# Shaping a helical minibinder against Cys-tRNA(Pro)/Cys-tRNA(Cys) deacylase

The starting design was a 93-residue minibinder that laid its third and fourth helices against the target, Cys-tRNA(Pro)/Cys-tRNA(Cys) deacylase. Every structure and binding effect here is a model prediction, and experiments might tell a different story.

The target: MAKSGKPTASTRATQALARAGIAFETLTYDYDPDAERIGLQAAEAIGEPPRRVLKTLMAEVDGRAVCVVVPSDHEVSMKRLAQAFGGKAAVMMRPTDAERITGYHVGGISPFGQKKRVPTAVEAAAMAEPYVLVNGGQRGLQAKLAPADLVRALGAVTAPLIA

The starting binder: SERDRRIAEELIEAMEAFARVVAEHPDDEEKVRRALARLRRRIERALRATGDEVIRDIAENALAMLDMLEGNPKQMVKTVQGAIELLRSLLRQ

This is the structural model for those sequences.
Amino acid sequence: MAKSGKPTASTRATQALARAGIAFETLTYDYDPDAERIGLQAAEAIGEPPRRVLKTLMAEVDGRAVCVVVPSDHEVSMKRLAQAFGGKAAVMMRPTDAERITGYHVGGISPFGQKKRVPTAVEAAAMAEPYVLVNGGQRGLQAKLAPADLVRALGAVTAPLIA
Amino acid sequence: SERDRRIAEELIEAMEAFARVVAEHPDDEEKVRRALARLRRRIERALRATGDEVIRDIAENALAMLDMLEGNPKQMVKTVQGAIELLRSLLRQ
Repeated sequence: MAKSGKPTASTRATQALARAGIAFETLTYDYDPDAERIGLQAAEAIGEPPRRVLKTLMAEVDGRAVCVVVPSDHEVSMKRLAQAFGGKAAVMMRPTDAERITGYHVGGISPFGQKKRVPTAVEAAAMAEPYVLVNGGQRGLQAKLAPADLVRALGAVTAPLIA
Repeated sequence: SERDRRIAEELIEAMEAFARVVAEHPDDEEKVRRALARLRRRIERALRATGDEVIRDIAENALAMLDMLEGNPKQMVKTVQGAIELLRSLLRQ
């Protein structure tokens, strides 16, 4: 069962949000590493539609690392991701490279507080939601905030990114 | 700190100057390129001077996005405008 409240426990992601003065809530859920659909378990556990629960993925556009934030129930289009940055080709990053660059563990990768700051793209459809959830920087932790605040705090481009 | 507030104000000024060049001369590649070079130098100066982690994060993201968006001045202006909003919000705290 998900829990909501102001964070007293701290990750690099929640610290980054707090330092930027962004309004957010945290929610926790019982993370299952063996779940059949790891990407959807947060939405189910929290009871939010998957379009509001965004997954954070790492990719490369023309060999440069980028962060991609999309609804958990869709896949990223490599063509659209490349186009969002004016690039020619995109590929998903290997999990071990994603952990190295972000300083997070897979399943707990947040767009906030990453060890190396990289350009970020956010799926345009998310801007229509009253709020969204993104990973809070560890498995089983979500941060709830306004989509406009998400994009502004990350300095992200918004674009169609899903297949 | 007062020094970091001044750094944020100078960054905002540099970012506004860049956005103004792009708005007034959107097809003048040379003027835009020169304005971008000036902005990069101001951002790099701020990164060397600031002890504020939020200012550092905003400035580092701006440089990374400007590098990624090379040849796309319209998107560069959107990035810069977002950074200005964050810096102004920080100054109000």

On binder helix 3, Glu53 and Val54 met target Arg19, while Asp57 and Asn61 engaged target Arg117. Further along, Ala64, Met65 and Met68 covered a largely nonpolar patch around target Phe85 and Pro119. From helix 4, Glu85 and Leu86 leaned on target Arg152. Each mutant was built from the best design so far, which I'll call the parent, and compared with it.

## Along helices 3 and 4

For V54K/G82T, predicted affinity went sharply down. In the parent, Val54 rested against target Arg19 and Gly82 only grazed target Arg152; the mutant could not be placed with confidence. A lysine beside an arginine may have been repelled, but the threonine could also have been responsible.

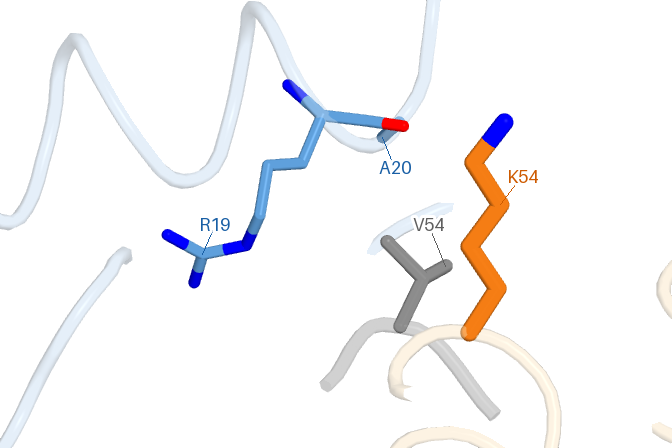
V54K beside target Arg19 and Ala20, with the old side chain in gray, the new one in orange and target residues in blue. The close-ups each come from a single predicted structure, whose polar contacts are dashed; the text counts only contacts that most of the models share.

When L69Q was modeled, the complex was destabilized. Binder Leu69 had made no consistent contact with the target, and the mutant had no reliable pose, so the contacts did not explain the loss.

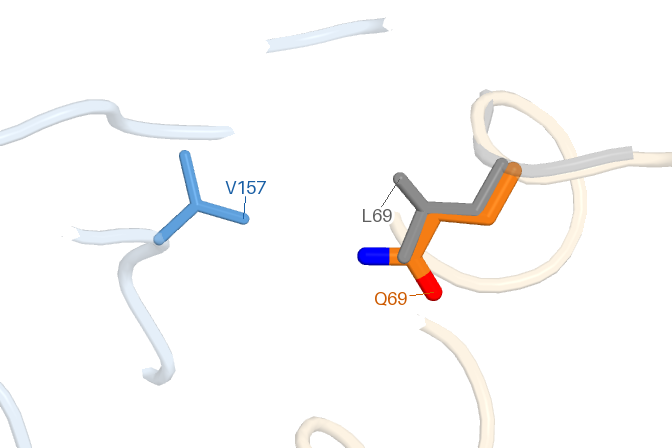
L69Q, superimposed on the parent's pose, near target Val157.

With E85R, the binder's predicted affinity fell steeply. Glu85 had lain against target Arg152, and with arginine in its place no convincing arrangement emerged. The change put like charges together, which was plausibly unfavorable.

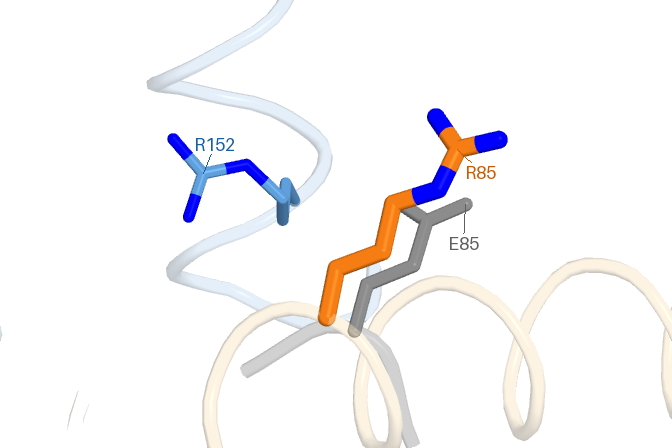
E85R next to target Arg152.

Let's talk about A64L, which left predicted binding about the same. Alanine had touched target Pro119, whereas leucine reached target Arg117 and Val118 instead. Among other adjustments, binder Glu60 gained a salt bridge to target Arg117 and binder Glu53 lost its bridge to target Arg19. Gains and losses may have canceled, and the parent stayed.

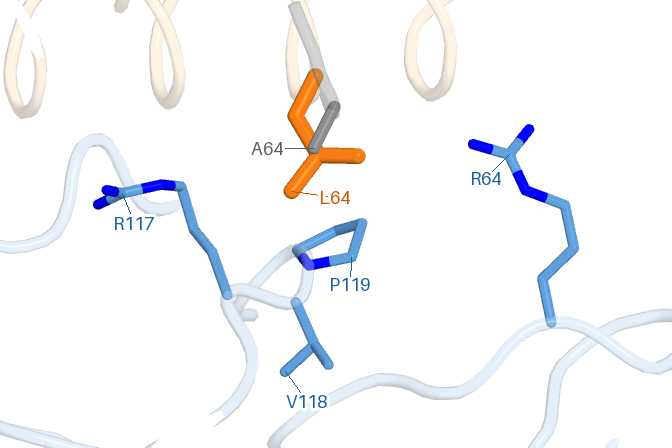
A64L among target Arg64, Arg117, Val118 and Pro119.

Mutant E85N came back with predicted affinity far lower. It gave no trustworthy pose to compare with the glutamate's contact on target Arg152. Asparagine is neutral, so repulsion could not explain both results at position 85. This parent probably depended on the glutamate's negative charge or its reach.

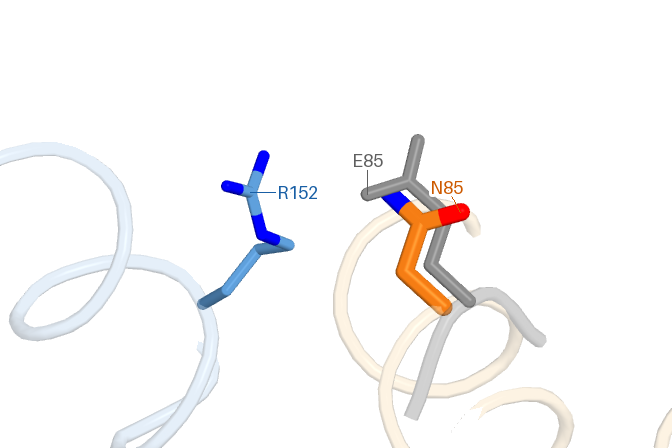
E85N alongside target Arg152.

Modeling L86D gave a strongly destabilized complex. Leu86 had nestled against target Arg152 and Ala153, and the mutant's placement was uncertain. An acid near an arginine might sound attractive, but arginine also has a hydrocarbon stem, and covering that stem and the alanine likely called for a nonpolar side chain.

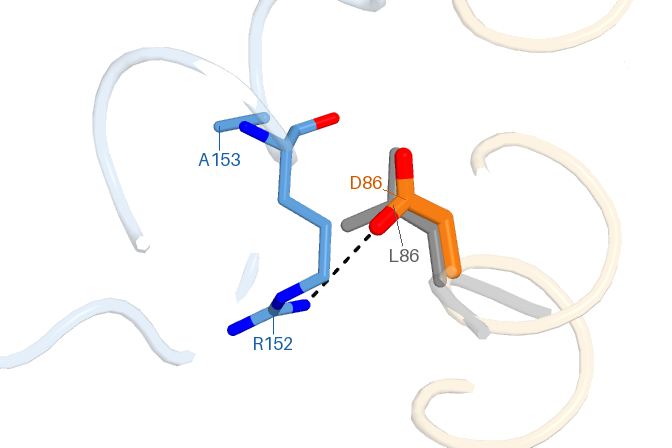
L86D with target Arg152 and Ala153.

The binder was next modified by E53K, and its predicted affinity held steady. The salt bridge to target Arg19 gave way to a glancing contact, while binder Leu69 picked up target Phe85. Apparently that bridge was dispensable. The change was not kept.

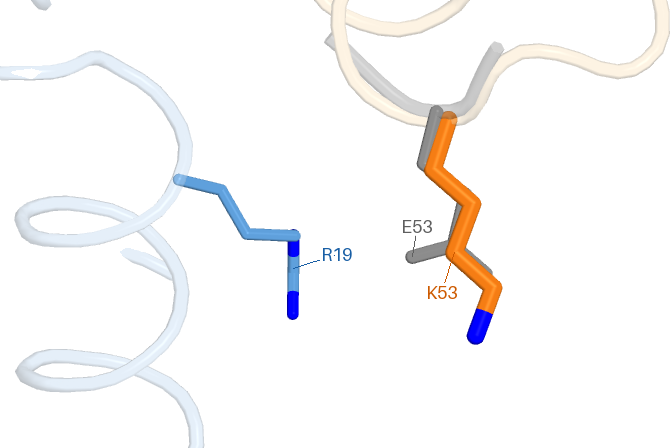
E53K near target Arg19.

Now consider E53G/L86E, which badly hurt predicted binding. It removed both the acid paired with target Arg19 and the leucine on target Arg152 and Ala153, leaving no dependable pose. The earlier single changes made position 86 the likelier cause, though this pair could not establish that.

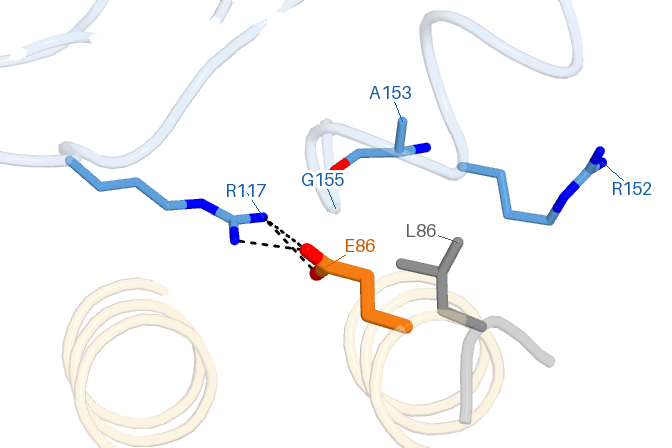
L86E with target Arg117, Arg152, Ala153 and Gly155.

## Around target Arg117 and Arg152

For D57A/M68L, predicted affinity went sharply up, and this mutant became the parent. Asp57 had formed a salt bridge with target Arg117; the small alanine sat against target Leu154 instead. Leu68 kept the methionine's partners, target Arg64, Phe85 and Pro119.

The whole binder also shifted. Its Glu53 and Val54 moved onto target Ala20, and Glu53 still touched target Arg19 but no longer formed a salt bridge. Perhaps alanine let helix 3 settle more snugly, or the less flexible leucine suited the nonpolar patch. Neither change was tried alone, so the credit belonged to the pair.

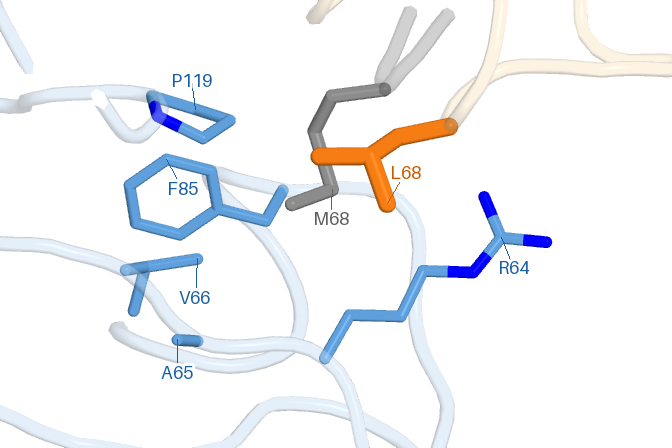
M68L amid target Arg64, Val66, Phe85 and Pro119.

When E60K/L90N was modeled, the complex was greatly destabilized. Glu60 had formed a salt bridge with target Arg117, and lysine stayed in contact while presenting a like charge. Asn90 hydrogen-bonded to target Arg152, which leucine had only brushed, but binder Ser89 lost its own bond to that arginine. Binder Gln75 also lost its bond to the backbone of target Gln83. The charge reversal was a reasonable suspect, though it was not isolated.

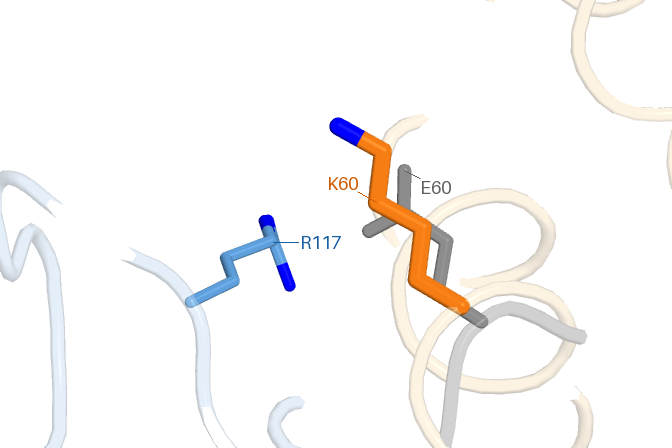
E60K beside target Arg117.

Through V54Q/L86S, the binder's expected affinity dropped a long way. Val54 had contacted target Ala20 and Arg152, and Leu86 had covered target Val151, Arg152 and Gly155. With polar residues at both positions, no clear binding mode appeared, possibly because nonpolar contact around target Arg152 had been stripped away.

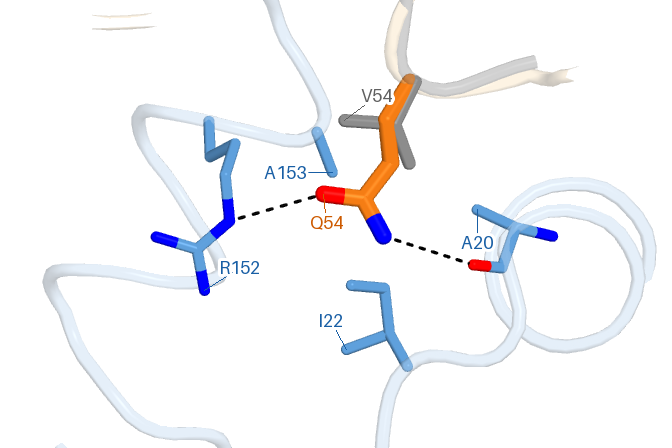
V54Q near target Ala20, Ile22, Arg152 and Ala153.

## The target strand at Thr158 and the helix before it

Let's turn to G82Q. It helped predicted binding and was carried forward. Glycine had made no lasting contact in this parent, whereas glutamine lay against target Val157 and hydrogen-bonded to the backbone of target Thr158. Its length and terminal amide seemed well suited to reaching that strand.

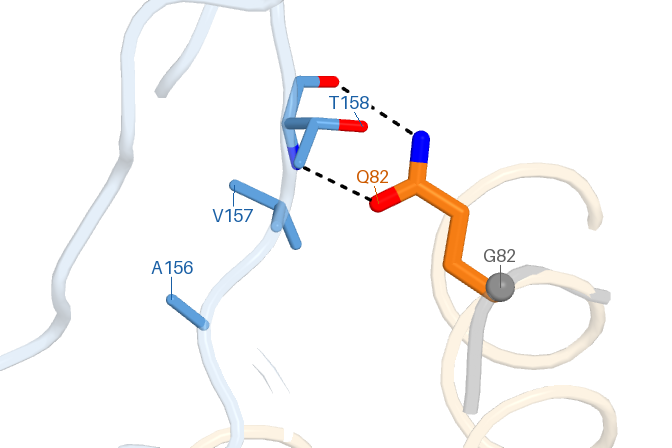
G82Q with target Ala156, Val157 and Thr158.

For V54I, the affinity prediction was essentially flat, and valine stayed. Valine had touched target Ala20 and Arg152, while isoleucine kept only the arginine. A slightly larger nonpolar residue appeared tolerable without adding anything.

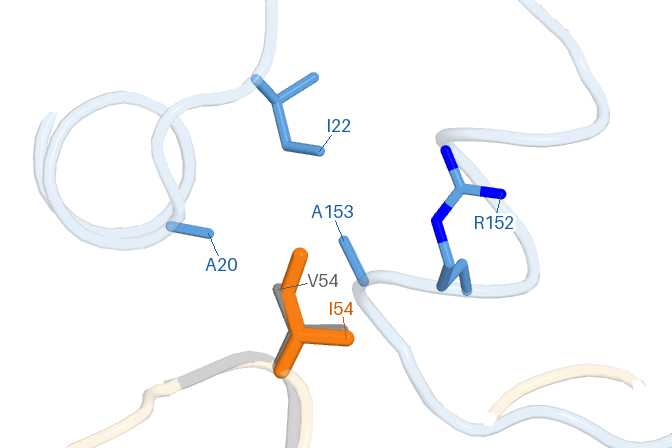
V54I among target Ala20, Ile22, Arg152 and Ala153.

With S89W, the modeled complex was much less stable. Serine's hydrogen bond to target Arg152 was replaced by simple contact with the tryptophan, and binder Val54 lost touch with the same arginine. The bulky ring may have displaced a side chain that both binder helices relied on.

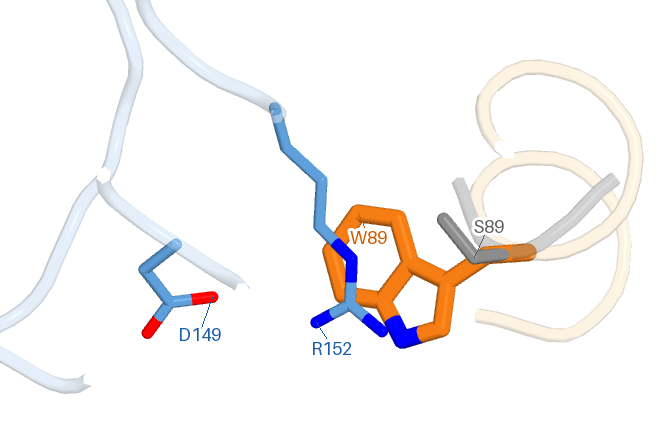
S89W near target Asp149 and Arg152.

## From the target's Pro119 loop across the binding face

A64L was then made on the current parent, and predicted affinity rose, so the change was kept. Alanine had reached only target Pro119. This time leucine retained the proline while adding target Arg117 and Val118. On the starting design it had merely traded partners, so the intervening shift in pose may have let it cover more of the loop.

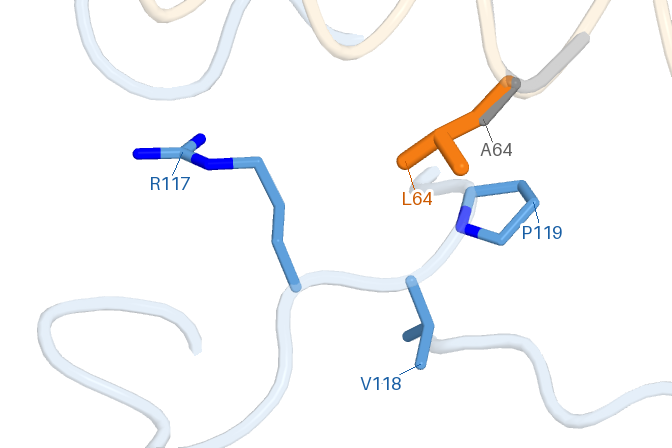
A64L against target Arg117, Val118 and Pro119.

Let's take V80A, which made no real difference to predicted binding and was not retained. Neither valine nor alanine at this helix 4 position engaged the target consistently, in keeping with a position outside the interface.

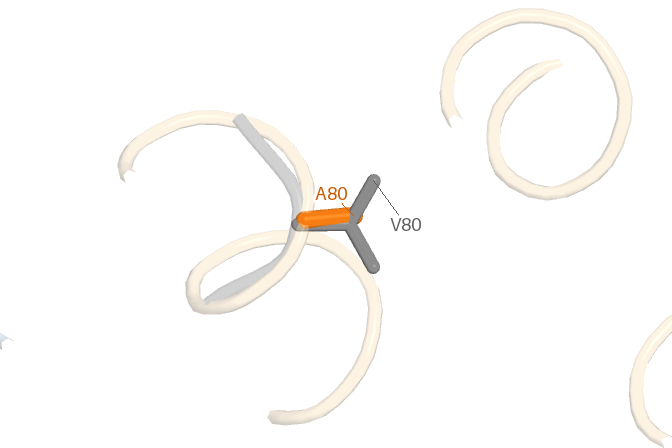
V80A, with no target residue close enough to be drawn.

Mutant Q82R registered a large drop in predicted affinity. Arginine still lay on target Val157, but glutamine's bond to the backbone of target Thr158 was gone. Elsewhere, binder Ile58, Leu68 and Gln75 lost their contacts with target Gly155, Pro119 and Gln83, respectively. Length alone seemed insufficient here, and the neutral amide probably mattered.

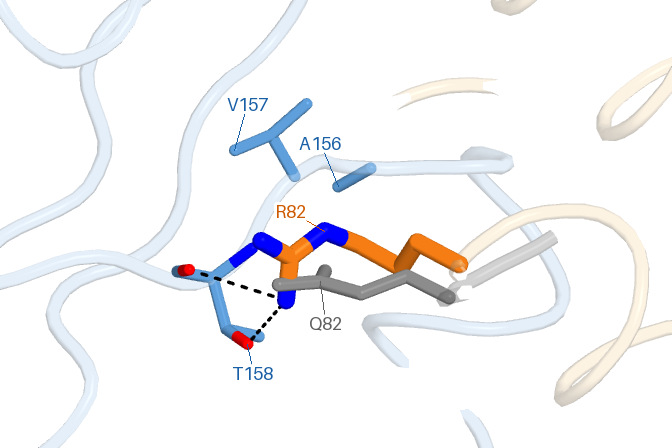
Q82R beside target Ala156, Val157 and Thr158.

When V54I was modeled again, now alongside binder Leu64, the complex was largely unaffected. As before, isoleucine kept target Arg152 and gave up target Ala20, and the parent stood.

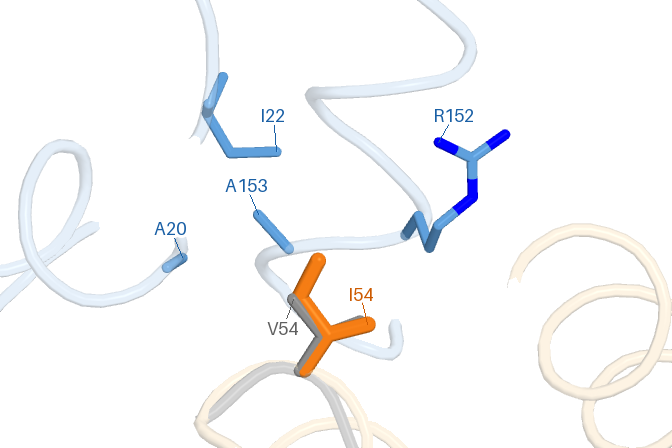
V54I with target Ala20, Ile22, Arg152 and Ala153.

## The whole interface

The best design overall carried D57A/A64L/M68L/G82Q. It had a confidently modeled interface and was predicted to bind far better than the start.

Its sequence: SERDRRIAEELIEAMEAFARVVAEHPDDEEKVRRALARLRRRIERALRATGDEVIRAIAENALLMLDLLEGNPKQMVKTVQQAIELLRSLLRQ

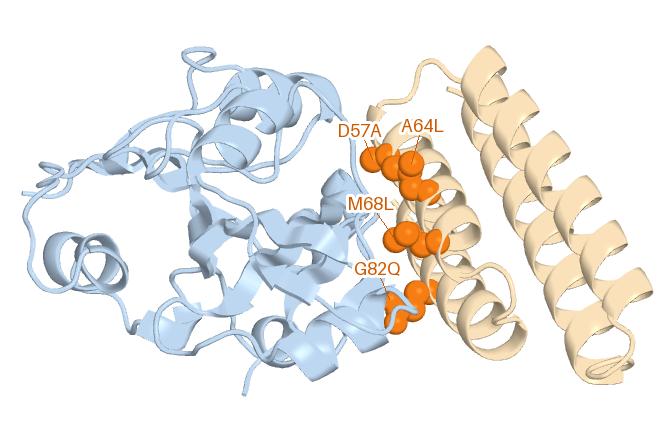
The final complex, with the target in pale blue, the binder in pale orange and side chains that differ from the start as orange spheres.

So what did this target want? On binder helix 3, the predictions favored a nonpolar face: small Ala57 against target Leu154 together with Leu68 by target Phe85, and, in that setting, Leu64 across the loop from target Arg117 to Pro119. Binder Asn61 bonded to the target backbone and Met65 covered target Phe85 and Val157, though neither was varied. Position 54 accepted valine or isoleucine, and Glu60 supplied a negative partner for target Arg117.

On helix 4, the predictions favored glutamine at 82 to reach the backbone of target Thr158, with nonpolar Leu86 and small, hydrogen-bonding Ser89 around target Arg152. They also favored keeping Glu85, at least in the starting pose.

They disfavored aspartate at 86, arginine at 82, arginine or asparagine at 85, tryptophan at 89 and glutamine at 69. Polar residues at 54 and lysine at 60 also looked risky, although those were seen only alongside other changes.